Nanobody mutations against translation initiation factor 2 subunit beta

The target is translation initiation factor 2 subunit beta from an unclassified Candidatus Bathyarchaeota archaeon: MLNLEDWAHLKELPYSLLDKVKYLLSPQYFPEEPMASSSYEEMLRRALTLLPKKPVKSERFMIPSADTVIVGNRTIIRNFKTIASTLNRKPEHLLRFLCKEAGSAGSLRDDMAEIHGKFSRSQVNRFIRRYVQSYVICPVCKRPDTHLEKHERILYIVCDACGARSPVITR

The starting nanobody, numbered sequentially like the target, is: EVQLVESGGGLVQAGGSLRLSCVASGITVSSRNMAWYRQPPGNERDWVATIQRDGTNYADSVKGRFTVSRDNAKNTLYLQMNSLEPEDTATYYCWDSYNFIWGQGTLVTVSS

Modelled complex:
Amino acid sequence: MLNLEDWAHLKELPYSLLDKVKYLLSPQYFPEEPMASSSYEEMLRRALTLLPKKPVKSERFMIPSADTVIVGNRTIIRNFKTIASTLNRKPEHLLRFLCKEAGSAGSLRDDMAEIHGKFSRSQVNRFIRRYVQSYVICPVCKRPDTHLEKHERILYIVCDACGARSPVITR
Amino acid sequence: EVQLVESGGGLVQAGGSLRLSCVASGITVSSRNMAWYRQPPGNERDWVATIQRDGTNYADSVKGRFTVSRDNAKNTLYLQMNSLEPEDTATYYCWDSYNFIWGQGTLVTVSS
Repeated sequence: MLNLEDWAHLKELPYSLLDKVKYLLSPQYFPEEPMASSSYEEMLRRALTLLPKKPVKSERFMIPSADTVIVGNRTIIRNFKTIASTLNRKPEHLLRFLCKEAGSAGSLRDDMAEIHGKFSRSQVNRFIRRYVQSYVICPVCKRPDTHLEKHERILYIVCDACGARSPVITR
Repeated sequence: EVQLVESGGGLVQAGGSLRLSCVASGITVSSRNMAWYRQPPGNERDWVATIQRDGTNYADSVKGRFTVSRDNAKNTLYLQMNSLEPEDTATYYCWDSYNFIWGQGTLVTVSS
């Protein structure tokens, strides 16, 4: 009999998917249906439907486009904190990367970022995509549901979807 | 250790030209996005120009008059300043975007 505690336990442990399927294939879940060899795939499919669905292949993850305004010799990103929170990243970390890409200094002001120099919306979005590829996307499962952990001076991308821990490869 | 040393500043008449140099050590100029800034007397440090791996970007007030370039063999960043105006009077600084490091600055004075 599957209950919420059993499900949470299976979901939270680093058990192989096979162990979870074996638990769900026990007789108490399929007492009425005969199991034939040609129906093995159907039995497996039914067992998999009883697991919590992993998120399907991520829908295209959608980063808000930078709301970029050029004022004099400065580029203002008005929705900067929204972008950082969408990426589950600290605004300071994102800004430091953008400044490296831009080659200019910058600062945070309230919800916005300011970068010295005149950069188009497309240039700013390109810098943000590079950040996402380097620091946000899980190298194993390609999902953006990640956070950063630092261990012994090495920065890791830790995937909340697949559990992988991958060292950040910076260029 | 990383070091940036600017030179080439001095006194020049309006309409004249100067070339500033920023010699780098501890980094390779060719692989960096770098910038020139200037600080007019009594004012904040202002962005002048940026050189990226595949492009350059200029402040409006210097566009067409100033050119940023680099010489990889000498590990040096340059700022060629033409048609100088009294408003260009400032201490000029080189900036390394990767290490967030300034040089010591070189003073440019443009007399009218």

All structures and binding outcomes here are computed predictions, not measurements.

Q: Binder Asn33, in CDR1, hydrogen-bonds to the backbone of the target's helical Lys100 and Glu101. How does N33Y compare with the template, meaning the best design so far?

A: Computed binding goes down sharply, so Asn33 stays. The mutant cannot be placed reliably on the target; a large ring probably cannot reproduce the short amide's hydrogen bonds.

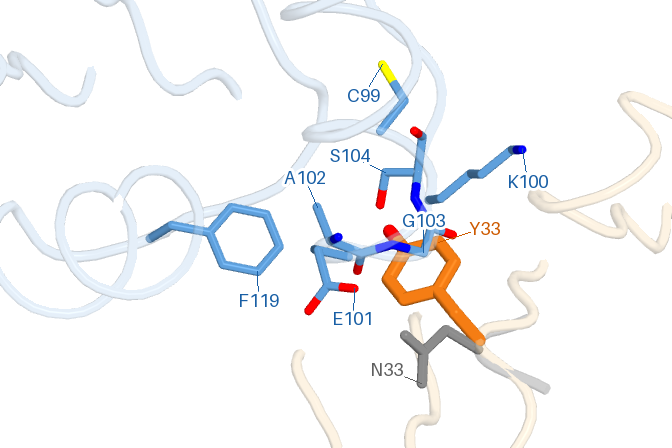
N33Y laid onto the template's pose near target Lys100 and Glu101, with the old side chain gray, the new one orange and target residues blue. The close-ups each come from a single predicted structure, whose polar contacts are dashed; the text goes by what most predictions agree on, which may be fewer bonds.

Q: In CDR3, binder Tyr98 only grazes target Lys100. What does Y98E do?

A: The mutant ranks higher and becomes the template. Glu98 forms a salt bridge with that lysine, apparently turning a marginal contact into a useful charge pair.

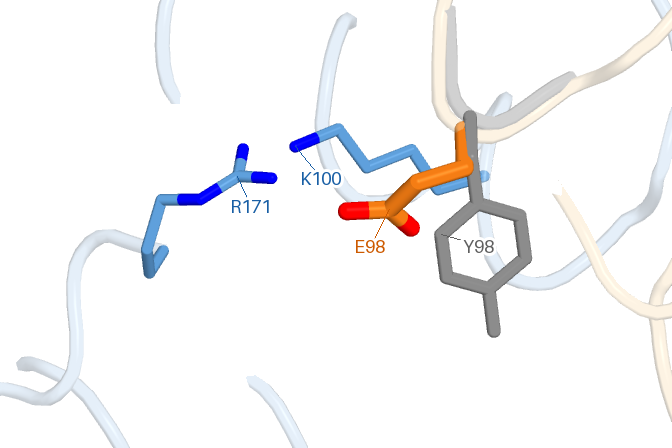
Y98E with target Lys100 and Arg171.

Q: Binder Gln52, in CDR2, hydrogen-bonds to the backbone of target Glu101 and rests against Ala102. What if Q52N shortens it?

A: Computed binding goes up, and Asn52 is kept. Its hydrogen bond goes to the backbone of target Ala102 instead. Binder Arg53 gains a salt bridge with target Glu101 and packing against Arg130, while binder Asp54 hydrogen-bonds to target Gln123. The shorter amide seems to seat the whole loop better.

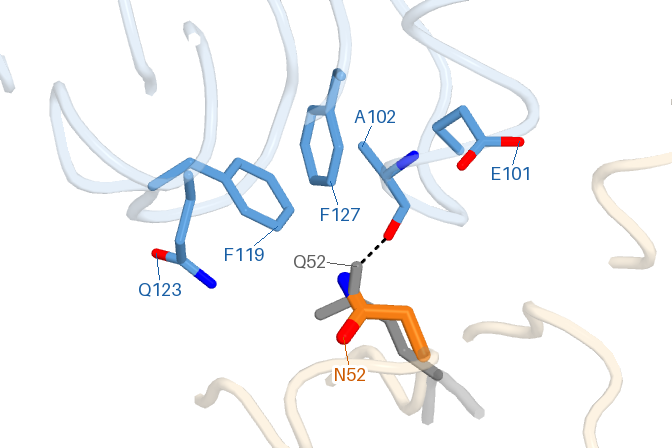
Q52N with target Glu101, Ala102 and Gln123.

Q: Binder Ala59, in CDR2, makes scant contact with target loop residue Asn73. How does A59I fare?

A: It ranks far lower and is dropped. Ile59 does pack against that asparagine, but binder Asp54 trades target Gln123 for a salt bridge with Arg130. The added bulk may shift CDR2.

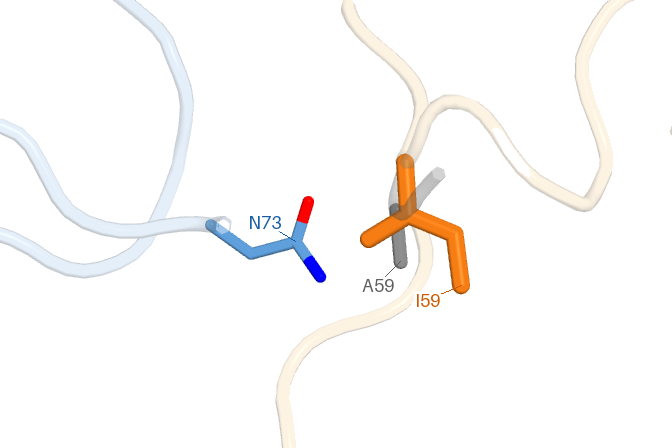
A59I with target Asn73.

Q: Binder Asn57, also in CDR2, hydrogen-bonds to the backbone of target loop residue Lys118. What follows from N57L?

A: The mutation is predicted to be harmful, so Asn57 remains. Leucine lies against target Lys118 and Phe119, but this packing probably fails to repay the lost hydrogen bond.

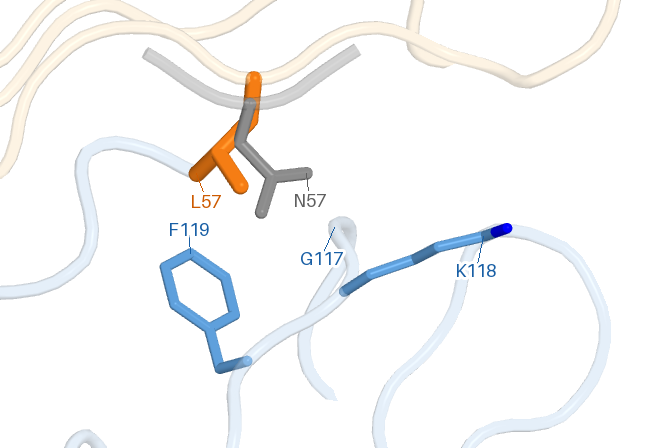
N57L with target Lys118 and Phe119.

Q: In CDR3, binder Phe100 leans on the target helix at Arg96, Cys99 and Lys100. What is the effect of F100D?

A: Computed binding goes up, and Asp100 joins the template. It hardly reaches target Arg96, and binder Glu98 loses its salt bridge. However, the backbones of binder Ser97 and Glu98 now hydrogen-bond to that arginine, and binder Thr50 bonds to the backbone of target Gly103. Removing the ring may let CDR3 settle closer, and negative charge plausibly suits this basic patch.

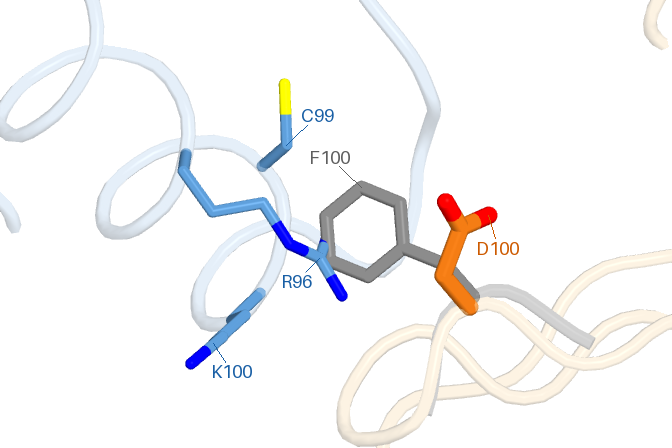
F100D with target Arg96, Cys99 and Lys100.

Q: Binder Asn57 holds target Lys118, and binder Asp100 grazes target Arg96. Binder Ser97, in CDR3, hydrogen-bonds to target Arg96 and the Lys100 backbone and touches Gly103. What about N57Y, S97R and D100V together?

A: The mutant ranks far lower, and none is kept. Tyr57 reaches target Phe119 and Gln123, Val100 has no lasting contact, and Arg97 lies near the like-charged target Arg96. Binder Asp54 and Glu98 lose their hydrogen bonds to target Gln123 and Arg96, respectively. Repulsion is plausible, but no single mutation can be blamed.

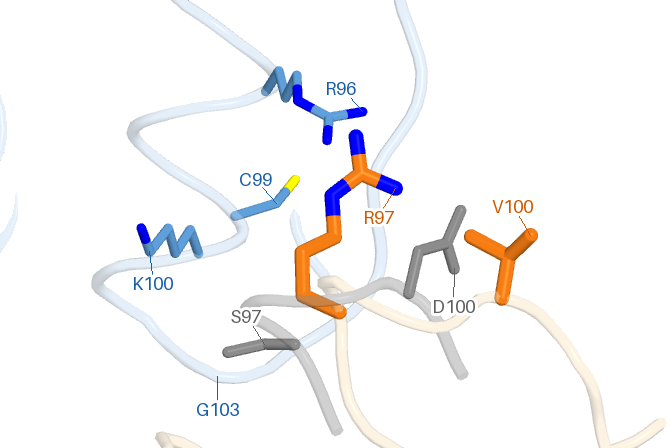
S97R and D100V with target Arg96, Cys99, Lys100 and Gly103.

Q: Binder Ser97 uses its hydroxyl to bond to the backbone of target Lys100. What happens when S97A removes that group?

A: The mutation is predicted to be harmless, though no improvement, and the template keeps serine. Alanine still fits against target Lys100 and Gly103 without either of Ser97's hydrogen bonds, suggesting that small size matters more here.

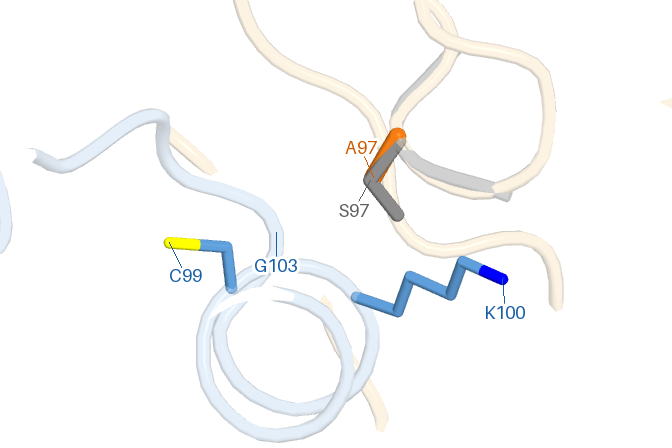
S97A with target Lys100 and Gly103.

Q: Binder Asn52 and Asn57 bond to the target backbone at Ala102 and Lys118, while binder Asp100 skims target Arg96. How do N52R, N57D and D100E perform together?

A: Computed binding goes down steeply, and the template stands. Arg52 merely packs against target Ala102, while Asp57 and Glu100 make only faint contacts. Binder Glu98 regains its salt bridge, but binder Thr50 and Asp54 lose their hydrogen bonds. CDR2's polar network seems to unravel, though the mutations' separate shares are unknown.

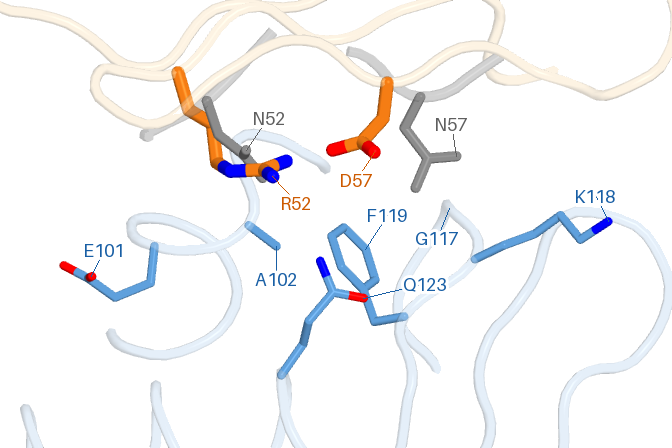
N52R and N57D with target Ala102, Lys118 and Phe119.

Q: Binder Asn33 still bonds to the backbone of target Lys100 and Glu101. Where does the similarly sized N33D rank?

A: It ranks far lower, with no dependable binding position, and is discarded. Aspartate lacks the amide's hydrogen-bond donor, which the target's backbone carbonyls probably require.

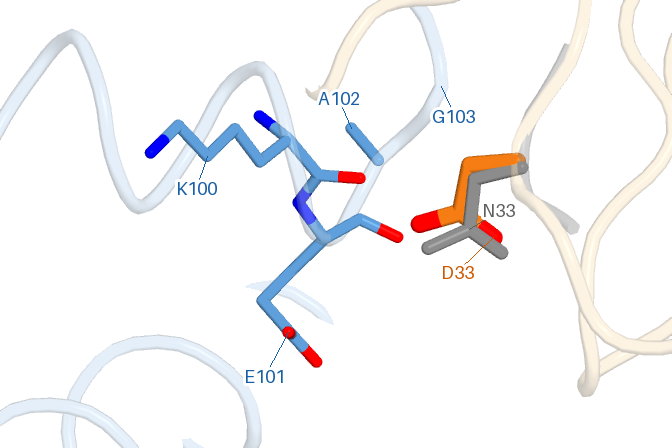
N33D laid onto the template's pose near target Lys100 and Glu101.

Q: What about N33H, which offers the same stretch of target backbone a polar ring in place of binder Asn33?

A: This is predicted to be very harmful, and again no reliable complex emerges. Histidine can donate a hydrogen bond, so its failure suggests that asparagine's shape matters too. Asn33 stays.

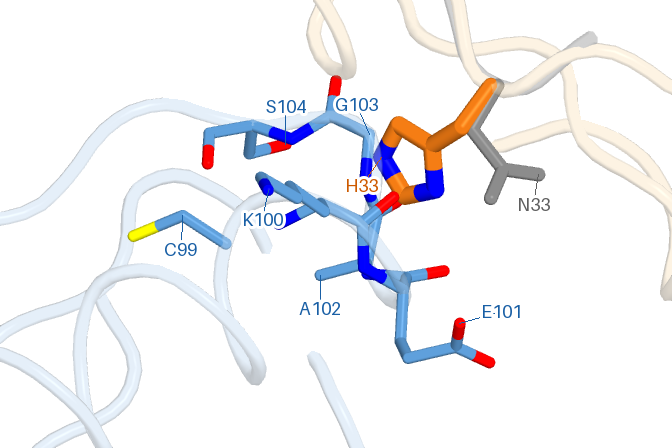
N33H laid onto the template's pose near target Lys100, Glu101 and Gly103.

Q: Binder Ser97 sits against target Lys100 and Gly103. How does S97N fare?

A: Computed binding goes down markedly, so serine is retained. Asn97 bonds to the backbone of target Lys100 and Ser104, but binder Thr50 and Trp95 lose contacts with target Gly103, and binder Asp54 swaps target Gln123 for Arg130. Even modest extra bulk seems to displace the interface.

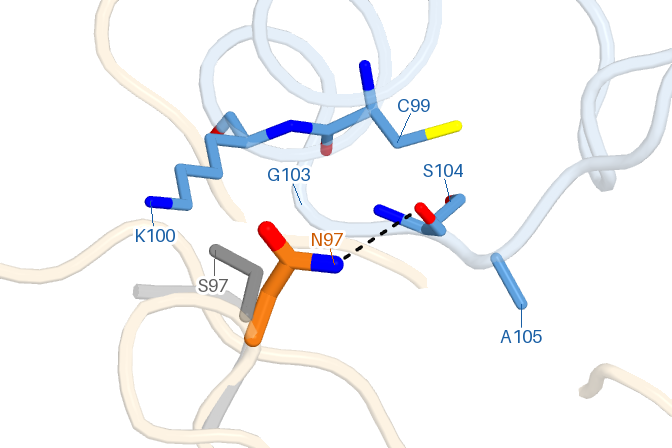
S97N with target Lys100, Gly103 and Ser104.

Q: What if S97W puts a large aromatic ring where binder Ser97 meets target Lys100 and Gly103?

A: The mutant ranks far lower and is set aside. Trp97 spreads across target Arg96, Cys99, Lys100 and Gly103, but binder Asn33, Thr50 and Asp54 lose hydrogen bonds to target Glu101, Gly103 and Gln123, respectively. Crowding is again the likely cause.

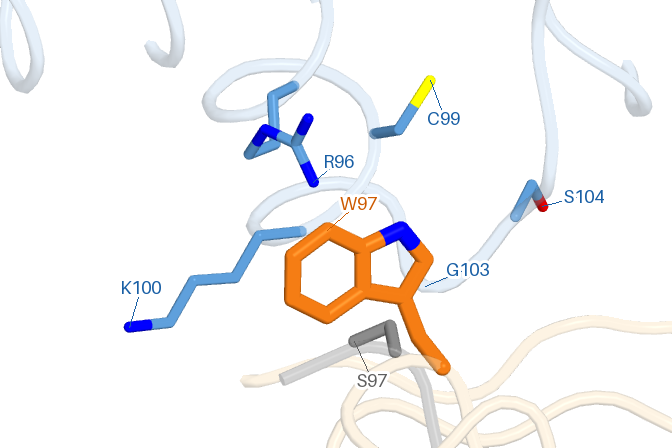
S97W with target Arg96, Cys99, Lys100 and Gly103.

Q: Binder Asn57 touches target Lys118 and bonds to its backbone. What does N57W do?

A: Computed binding goes down, leaving the template unchanged. Trp57 lies against target Phe119 and Gln123 but hydrogen-bonds to neither. As with leucine, packing alone appears a poor replacement for a polar link.

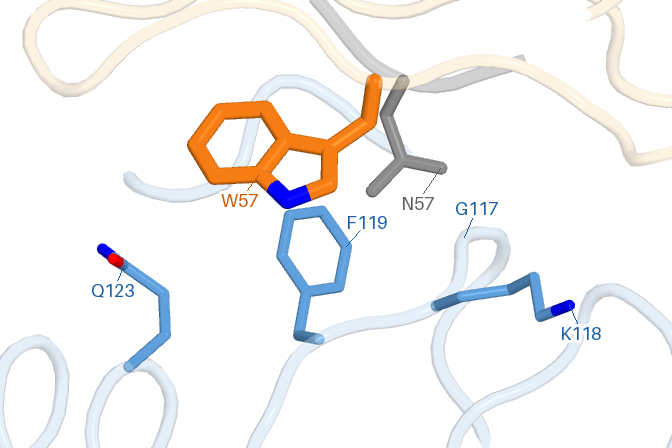
N57W with target Lys118, Phe119 and Gln123.

Q: Binder Asn52 rests on target Ala102 and bonds to its backbone. What results from N52G?

A: The mutation is predicted to be strongly harmful and is not kept. Glycine makes no consistent contact, and binder Asp54 moves from target Gln123 to Arg130. This supports the idea that Asn52 positions CDR2.

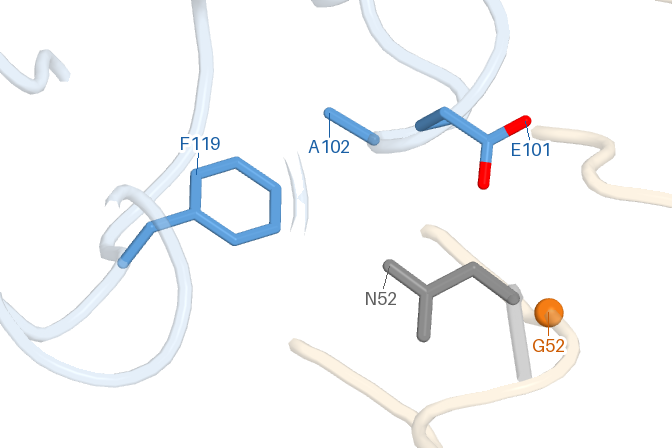
N52G with target Glu101, Ala102 and Phe119.

Q: Binder Asn52, Asn57 and Ala59 meet target Ala102, Lys118 and, faintly, Asn73. How do N52T, N57E and A59L fare together?

A: The mutant ranks far lower and is rejected. No trustworthy arrangement is found, so contacts cannot explain the result. Replacing two backbone-binding amides while enlarging position 59 may disturb CDR2 too much.

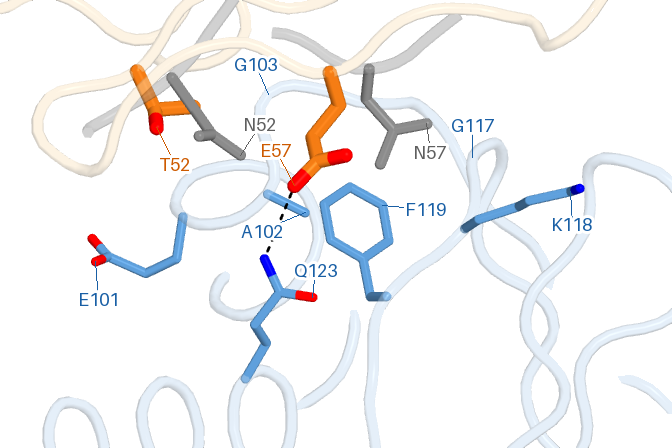
N52T and N57E with target Ala102, Lys118 and Phe119.

Q: Binder Val29, in CDR1, has no stable target contact. Binder Arg53 pairs with target Glu101 but sits near the like-charged Arg130, and binder Asn57 holds target Lys118. What do V29I, R53S and N57Y do together?

A: The combination is predicted to be helpful and becomes the template. Ile29 stays clear of the target, and Ser53 only brushes target Arg130, giving up both the salt bridge and the likely repulsion. Tyr57 packs against target Phe119 and hydrogen-bonds to Gln123, supplying a polar link that leucine and tryptophan did not. Still, N57Y also appeared in a far lower-ranked mutant, and none of the three is tested alone.

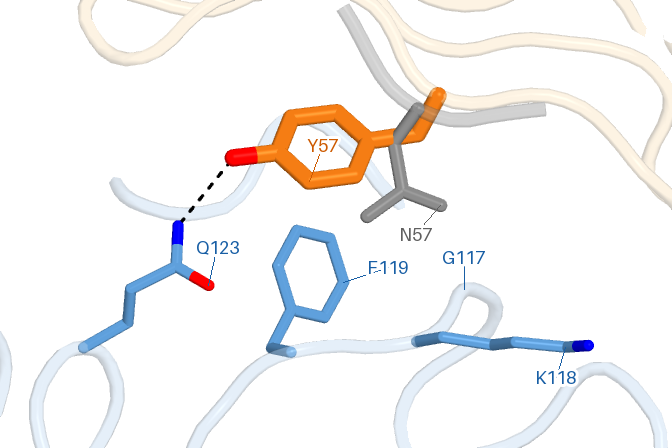
N57Y with target Lys118, Phe119 and Gln123.

The best design carries V29I, Q52N, R53S, N57Y, Y98E and F100D. It ranks far higher than the start and has a confidently predicted interface: EVQLVESGGGLVQAGGSLRLSCVASGITISSRNMAWYRQPPGNERDWVATINSDGTYYADSVKGRFTVSRDNAKNTLYLQMNSLEPEDTATYYCWDSENDIWGQGTLVTVSS

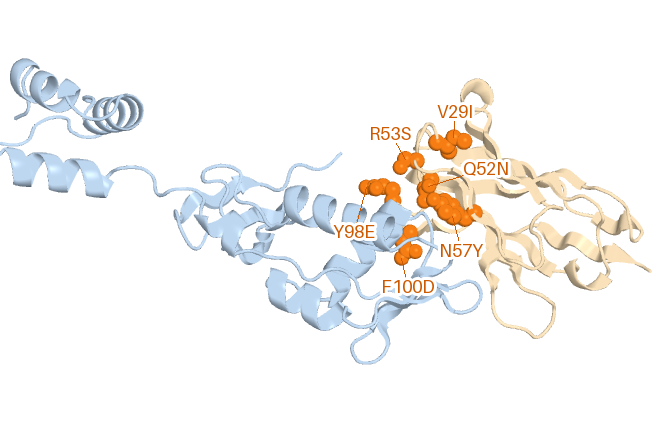
The final complex, with the target pale blue, the binder pale orange and side chains that differ from the start as orange spheres.

The predictions favor short polar side chains that meet the target's backbone from Lys100 to Gly103: binder Asn33, Thr50 and Asn52. Binder Asp54 bonds to target Gln123, a link missing from many far lower-ranked mutants, and in the final design also pairs with Arg126. Position 57 seems to need a hydrogen bond, from asparagine or, in the final combination, tyrosine.

In CDR3, the predictions favor serine or alanine at 97 and acidic residues at 98 and 100, near target Arg96 and Lys100. Several untested binder residues complete the interface: Trp95 against target Gly103 to Ala105, Tyr37 and Trp47 around target His116, and Asp60 paired with target Lys118.

They argue against replacing binder Asn33, stripping the side chain from 52, enlarging 59 or 97, or relying on packing alone at 57. Positive charge near the target's arginines is also suspect, though never tested in isolation.